The target is an acetyltransferase from the nematode Pristionchus pacificus, or possibly one domain of it. The site in question is formed by several β-strands and the helices and loops around them, and the binder is a 63-residue miniprotein.

Target sequence: MMCNILAMPVRAATIEDMSDLYEMVSELARFHKYEPEQILSREEYAKDFEDGCFNAFIAIDEETGKAAGMVICQDSFDCWKGKTMSMHQLYIRPSYRKKSYGKLLWAAVAQAAKQRGVAHLTWKTGGKNIVALALYSSVEGVSEVKNDKGLIDFKMSREGIDKFVATFHR

Starting binder: GYEERAFQFLDPDFDFNLRLRRLYQRLRAGEDAEEVLREIEELKRRHEEIKELYEKDGGYYDQ

In silico complex, binder last:
């Protein structure tokens, strides 16, 4: 299925990817009508990346060689459960949509979560995003944890991470 | 396809917390406390405005 796809166009981002990442973060911010002063500068993003404040994965389209999308995630810690991981921004450039990059980026984060041995992977979605809610509800090991001001917190358990990652391996 | 809309996460709390952390770092570094605290209050106010806009628009890429 996804494990049989010929290309593996997603990888962990490095500092050399910061220009592409910042451009995509800026595109996402503009789409969501953030003013420029409401997001970090390019230099601040690069500094926080070097300091280990977040990790990212980048999708590179093999036909064009250009950045197609990205996801930003963060390692965290729970006093009782140990290591955790969360996803914060996922963005696919319009010209690269309908090529499954979103699912591949989600899978890349889940793979990293599995390799780190996290207790769970979390993310948020808007309560009016009925498409996302339907998708997440259909995935084993994913559950709604909290609903606060129209943002719904989701959690993928360790068992769910293992099963989800397995669907991308043959 | 369907996945692109479903995977348009946006977490305004994460962006807010990154900016807030830098402001607290400036405060600990001994910068003008009154000025930095004023910037913190402004950041909090703008954060609520962004969350209200996010809620109104559904917080995802619209097709």

All structures and effects on binding described here come from computer modelling, not from measurement. Each round alters the best design so far, called the baseline. The starting binder has no reliably predicted position on the target.

Round 1 makes two changes in the binder's N-terminal loop, E4D and F7L. The predicted outcome for binding is a decline. Both side chains become smaller, but neither design settles into a dependable pose, so contacts cannot explain the result.

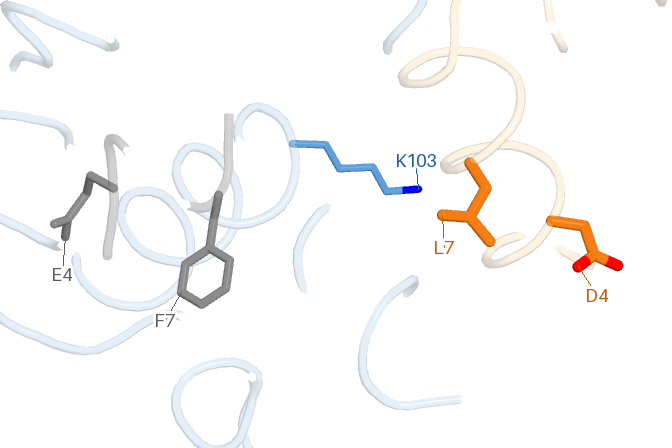
F7L and E4D near target K103, with the old binder laid onto the new pose (old side chains gray, new ones orange, target residues blue). These views use one predicted model apiece and draw its polar contacts as dashes; only those that persist from model to model count as bonds in the text.

Consider next A6I in the loop, Q8R in the strand and D15N in the first helix, which together tend to worsen predicted binding. They add bulk and make the binder more positive, and its placement stays uncertain.

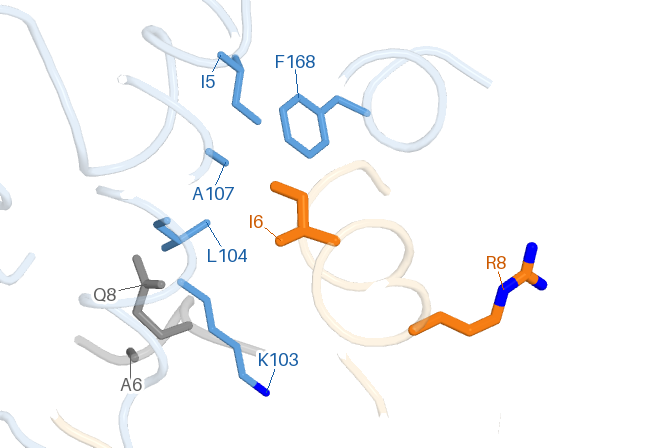
A6I and Q8R near target I5, K103, L104, A107 and F168, with the old binder laid onto the new pose.

For E4F, A6L and R21S in round 3, the computed effect is unfavorable. A more hydrophobic loop and one charge fewer on the first helix bring no trustworthy interface.

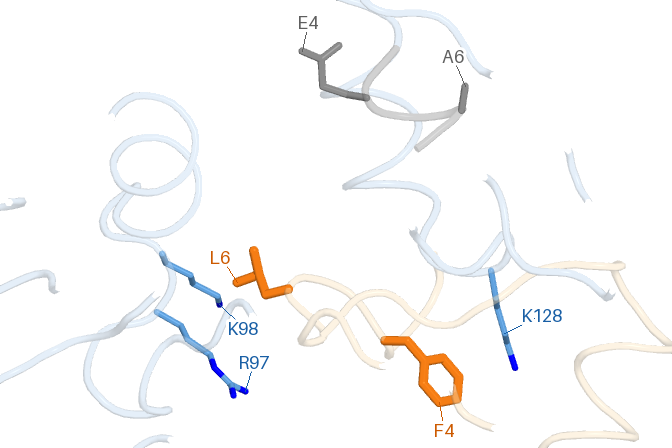
A6L and E4F near target R97, K98 and K128, with the old binder laid onto the new pose.

Taken alone, the F7Q variant may well bind less tightly than the baseline, by prediction. A polar amide replaces the loop's aromatic ring, again without a pose firm enough to interpret.

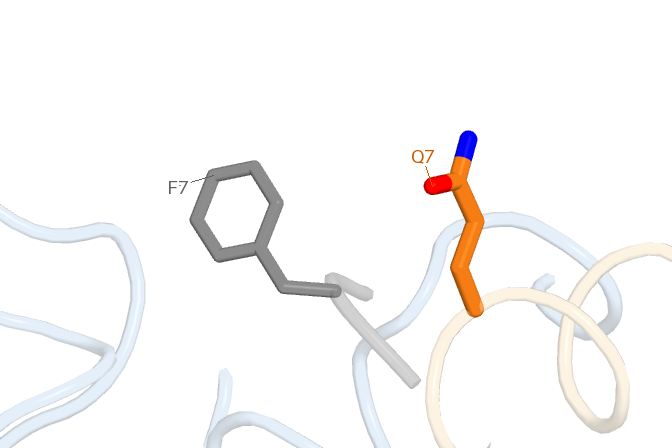
F7Q, with the old binder laid onto the new pose and no target residue close enough to draw.

Put simply, E4L in round 5 is expected to make the binder stick less tightly. Exchanging this acid for a hydrocarbon leaves the pose unresolved, and the starting sequence remains the baseline.

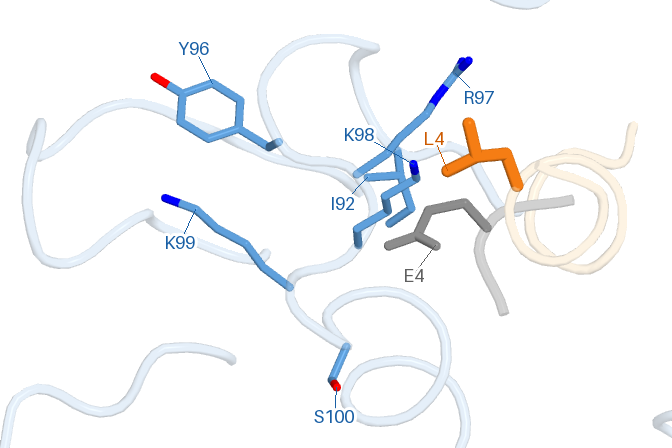
E4L near target I92, Y96 and R97 through S100.

Round 6 combines E4D, R5E and G58N, and the modelled complex is stabilized. A defined pose appears. In the binder's loop, D4 rests against target R97 and hydrogen-bonds to the backbone of K98, while the backbone of E5 bonds to target N129. In the second helix, N58 lies against target G126 and makes backbone-to-backbone hydrogen bonds with G127 and K128. A more acidic loop plausibly suits the basic target stretch R97 to K99, but no single substitution can take the credit. All three enter the baseline.

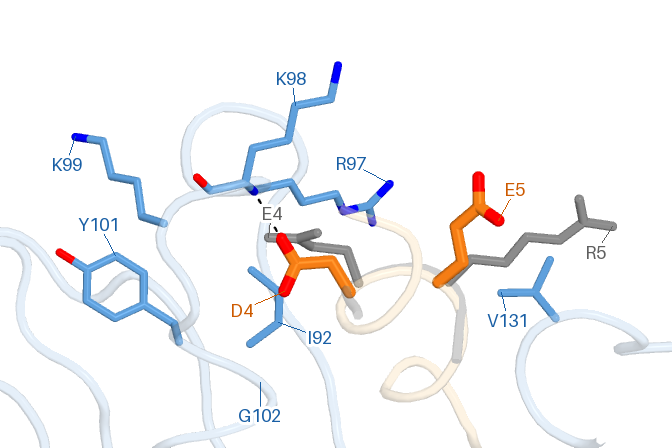
E4D and R5E near target I92, R97, K98, K99, Y101, G102 and V131.

Round 7 changes the binder's loop with A6P, and the predicted outcome is an improvement. Alanine touches target A132 and L135, whereas proline touches V131 and A132, and both hydrogen-bond to Y136 through the backbone. Elsewhere, binder F9 gains contact with target K124, and binder Y54 with Y34. Proline restricts backbone rotation and may hold the loop in a shape that fits these nonpolar neighbors. It is carried forward.

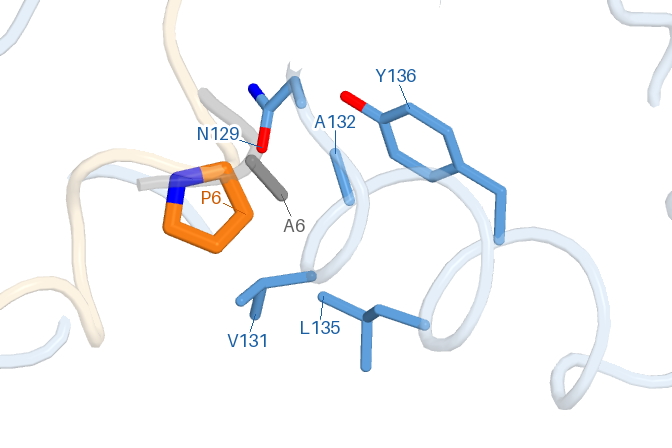
A6P among target N129, V131, A132, L135 and Y136.

Consider I50R, in the second helix, which greatly improves predicted binding. Arginine keeps isoleucine's contacts with target Y34 and Q38 and adds a hydrogen bond to the backbone of K33. The backbone of binder K56 also gains a bond to target K128, although binder D15 loses one to Q89. This edge of the site seems to prefer a side chain that can both lie against it and offer polar groups. R50 joins the baseline.

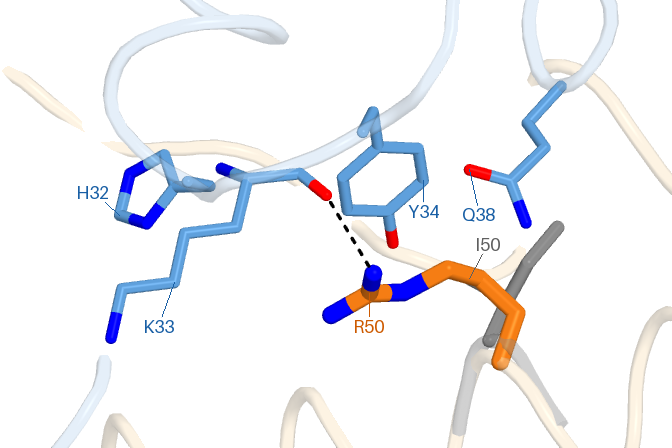
I50R beside target H32, K33, Y34 and Q38.

For F9I in the strand with Y60T in the C-terminal loop, the computed effect is essentially null. Isoleucine gives up the ring's contacts with target M87, H88 and T125, but still meets Q89, L90 and W123 and preserves the backbone pairing with L90. Threonine only grazes target K149 and G150, where tyrosine lay closely. The retained pairing may be why the smaller side chains are tolerated. Neither is kept.

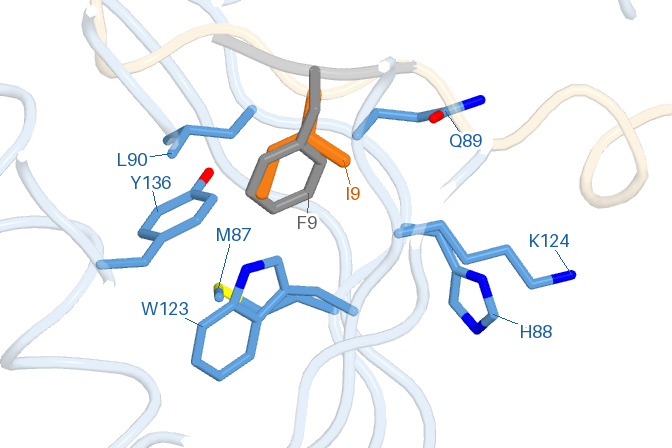
F9I among target M87 through L90, W123, K124 and Y136.

By prediction, the L10F variant of round 10 may well bind as tightly as the baseline. Like leucine at this strand position, phenylalanine fits against target L28, A29, H32 and Y34, and it also reaches Q89. Gains and losses elsewhere may cancel: binder Q8 acquires a hydrogen bond to the backbone of target I92, while P6 loses its bond to Y136. The baseline stands.

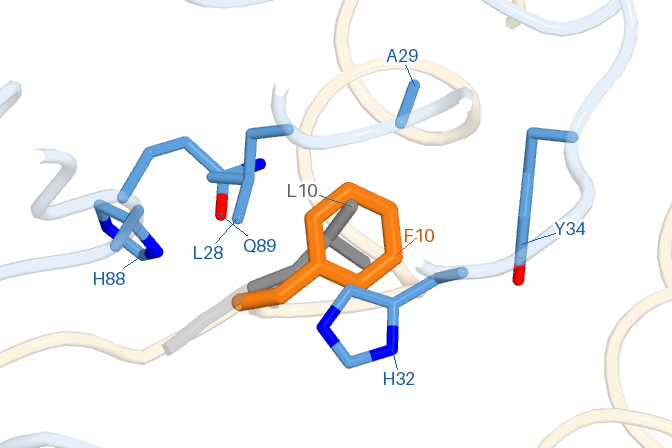
L10F among target L28, A29, H32, Y34, H88 and Q89.

D11Y, one step along the strand, is expected to make the binder stick far less tightly. Aspartate forms a salt bridge with target K124 and hydrogen-bonds to H88, while its backbone bonds to H88 and Q89. With tyrosine, the pose is no longer reliable. A bulky neutral ring probably cannot replace a compact acid beside this histidine and lysine, and D11 stays.

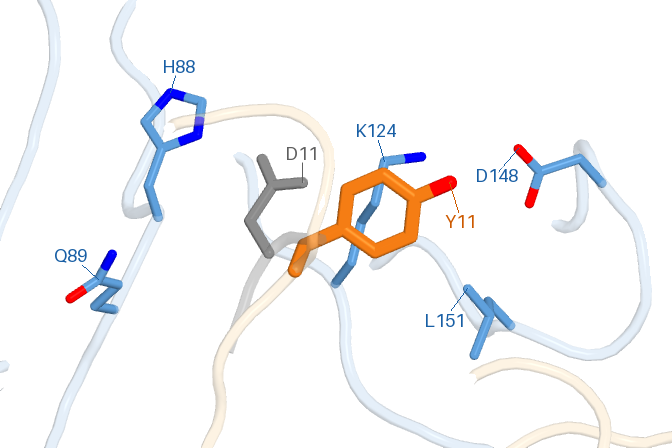
D11Y near target H88, Q89, K124, D148 and L151.

R50H, in round 12, leaves the modelled complex about as stable as before. Histidine touches target E35 and Q38, giving up arginine's contact with Y34 and its bond to the K33 backbone, while the backbone of binder P12 gains a bond to Y34. Arginine's particular hydrogen bond thus appears dispensable, and the advantage of both residues over isoleucine may lie in their polarity. The baseline keeps R50.

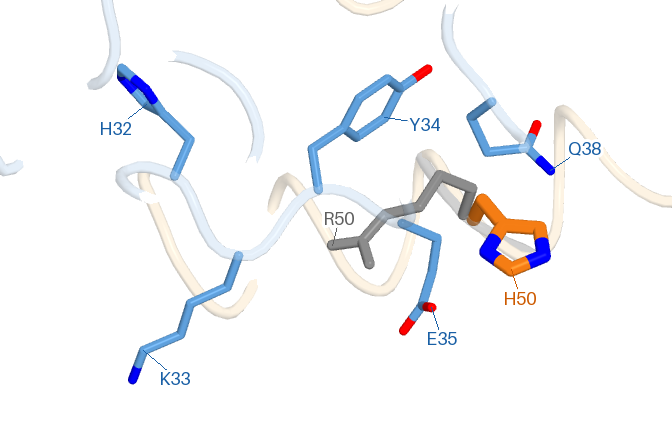
R50H beside target H32 through E35 and Q38.

Round 13 changes the strand with L10E, and the predicted outcome is a steep decline. Leucine sits among target L28, A29, H32 and Y34, whereas the glutamate variant cannot be placed with confidence. Burying a charge means stripping away its water, a likely reason this largely nonpolar pocket accepts leucine or phenylalanine but not an acid. The substitution is dropped.

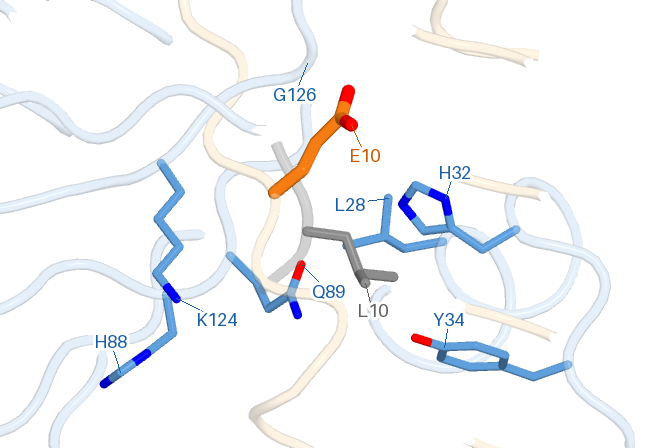
L10E near target L28, H32, Y34, H88, Q89, K124 and G126.

Consider D15K, L18I and R19V, all in the first helix, which sharply worsen predicted binding. Lysine still touches target I39 and L40 and bonds to the backbone of E37 and I39, but lacks aspartate's hydrogen bonds to Y45 and the L40 backbone. Isoleucine and valine only brush L40, and valine forfeits arginine's salt bridge with target E44 and its bonds to the E37 and I39 backbone. The helix appears to lose both polar anchoring and close fit, though the blame cannot be divided. None is retained.

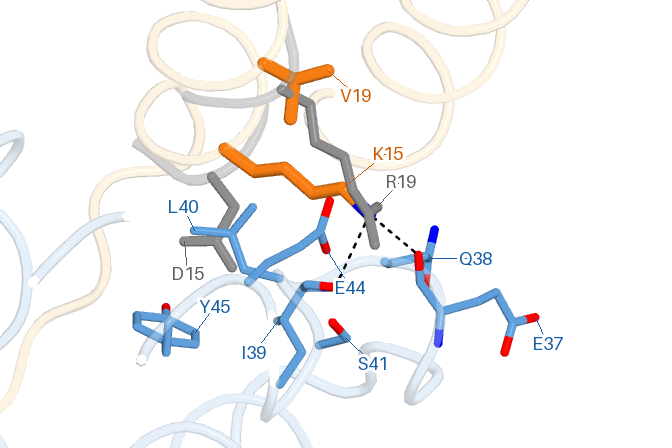
D15K and R19V along target E37 through S41, E44 and Y45.

For E3P, F7L and F14Y in round 15, the computed effect is strongly unfavorable. In the baseline, E3 hardly meets the target, loop residue F7 nestles among target L90, G102, K103, W106 and L135, and F14 of the first helix lies against F54, I72, Q74, H88 and Q89. The variant has no dependable pose. A smaller side chain at 7, a buried hydroxyl at 14 or a stiffened backbone at 3 could each contribute. All are discarded.

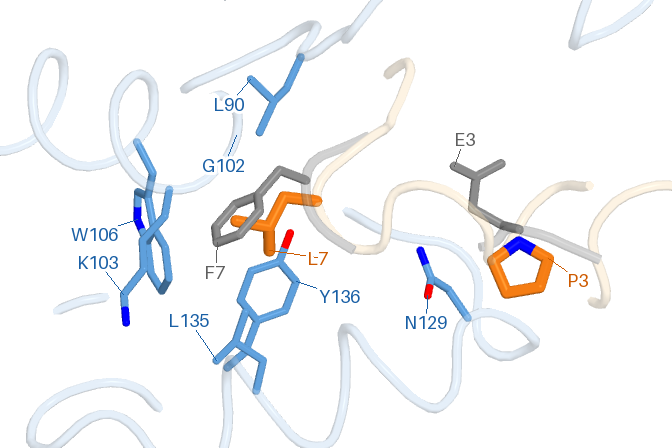
F7L and E3P near target L90, G102, K103, W106, N129, L135 and Y136.

Taken alone, the N58D variant is predicted to bind far less tightly than the baseline. Asparagine, in the second helix, hydrogen-bonds to target H32 and pairs through its backbone with G127 and K128, but with aspartate the pose becomes uncertain. The two are nearly the same shape, so the added charge or the missing amide donor is the probable cause. N58 remains.

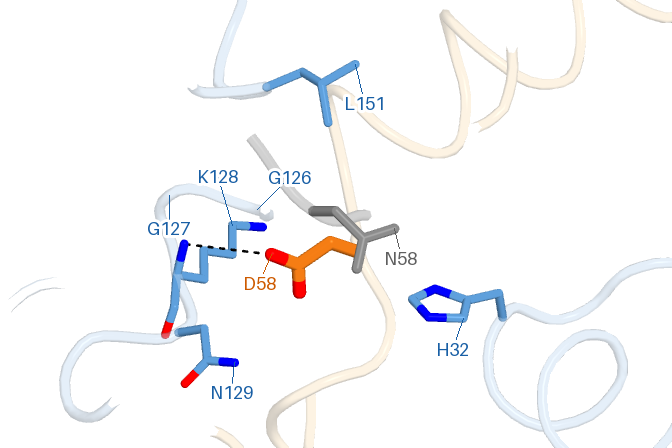
N58D near target H32, G126 through N129 and L151.

Round 17 pairs F7Y with L10F, and the binder is expected to stick more tightly. Y7 leaves the pocket around target W106, lies against R97 and pairs through its backbone with I92. F10 keeps leucine's contacts and adds Q89. Nearby, binder E5 moves off target R97 and hydrogen-bonds to the backbone of K98 and S100, while P6 parts from V131 and A132. Since L10F alone made little difference, the gain probably reflects a rearranged loop brought about by F7Y, alone or together with F10. Both are kept.

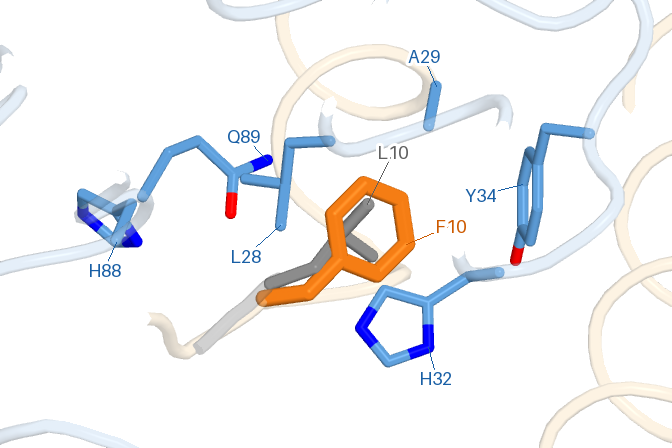
L10F among target L28, A29, H32, Y34, H88 and Q89.

This design is the best overall. It carries E4D, R5E, A6P, F7Y, L10F, I50R and G58N, has a confidently modelled interface, and is predicted to bind far better than the start.

Final binder: GYEDEPYQFFDPDFDFNLRLRRLYQRLRAGEDAEEVLREIEELKRRHEERKELYEKDNGYYDQ

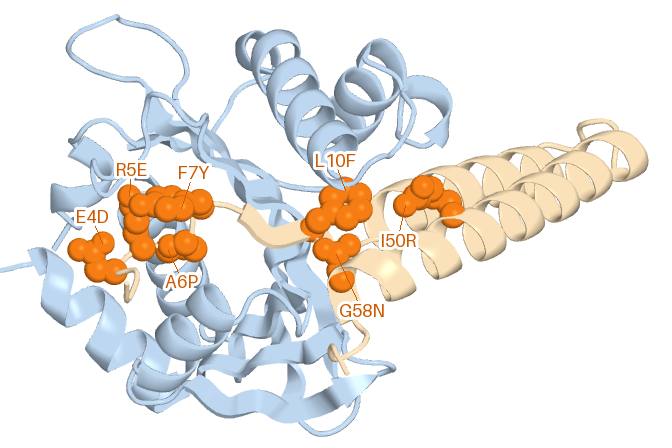
The final complex, with the target pale blue, the binder pale orange and side chains that differ from the start as orange spheres.

The predictions favor a binder whose backbone pairs with target H88, L90 and I92 through positions 11, 9 and 7. Along this stretch they favor a hydrophobic residue at 9, leucine or phenylalanine at 10, and aspartate at 11, beside target H88 and K124. In the preceding loop, E5 bonds to the target backbone at K98 and from S100 to G102, P6 occupies the nonpolar pocket by L90, W106 and L135, and Y7 leans on R97.

In the first helix, the favored arrangement has F14 against target F54 and I72, L18 against L40, and D15 and R19 bonding to Y45 and E44, though none of these was tested singly. In the second, it has arginine or histidine at 50 and neutral asparagine at 58. The predictions argue against an acid at 10 or 58, a bulky ring at 11, and replacing the first helix's polar anchors and close-fitting leucine together.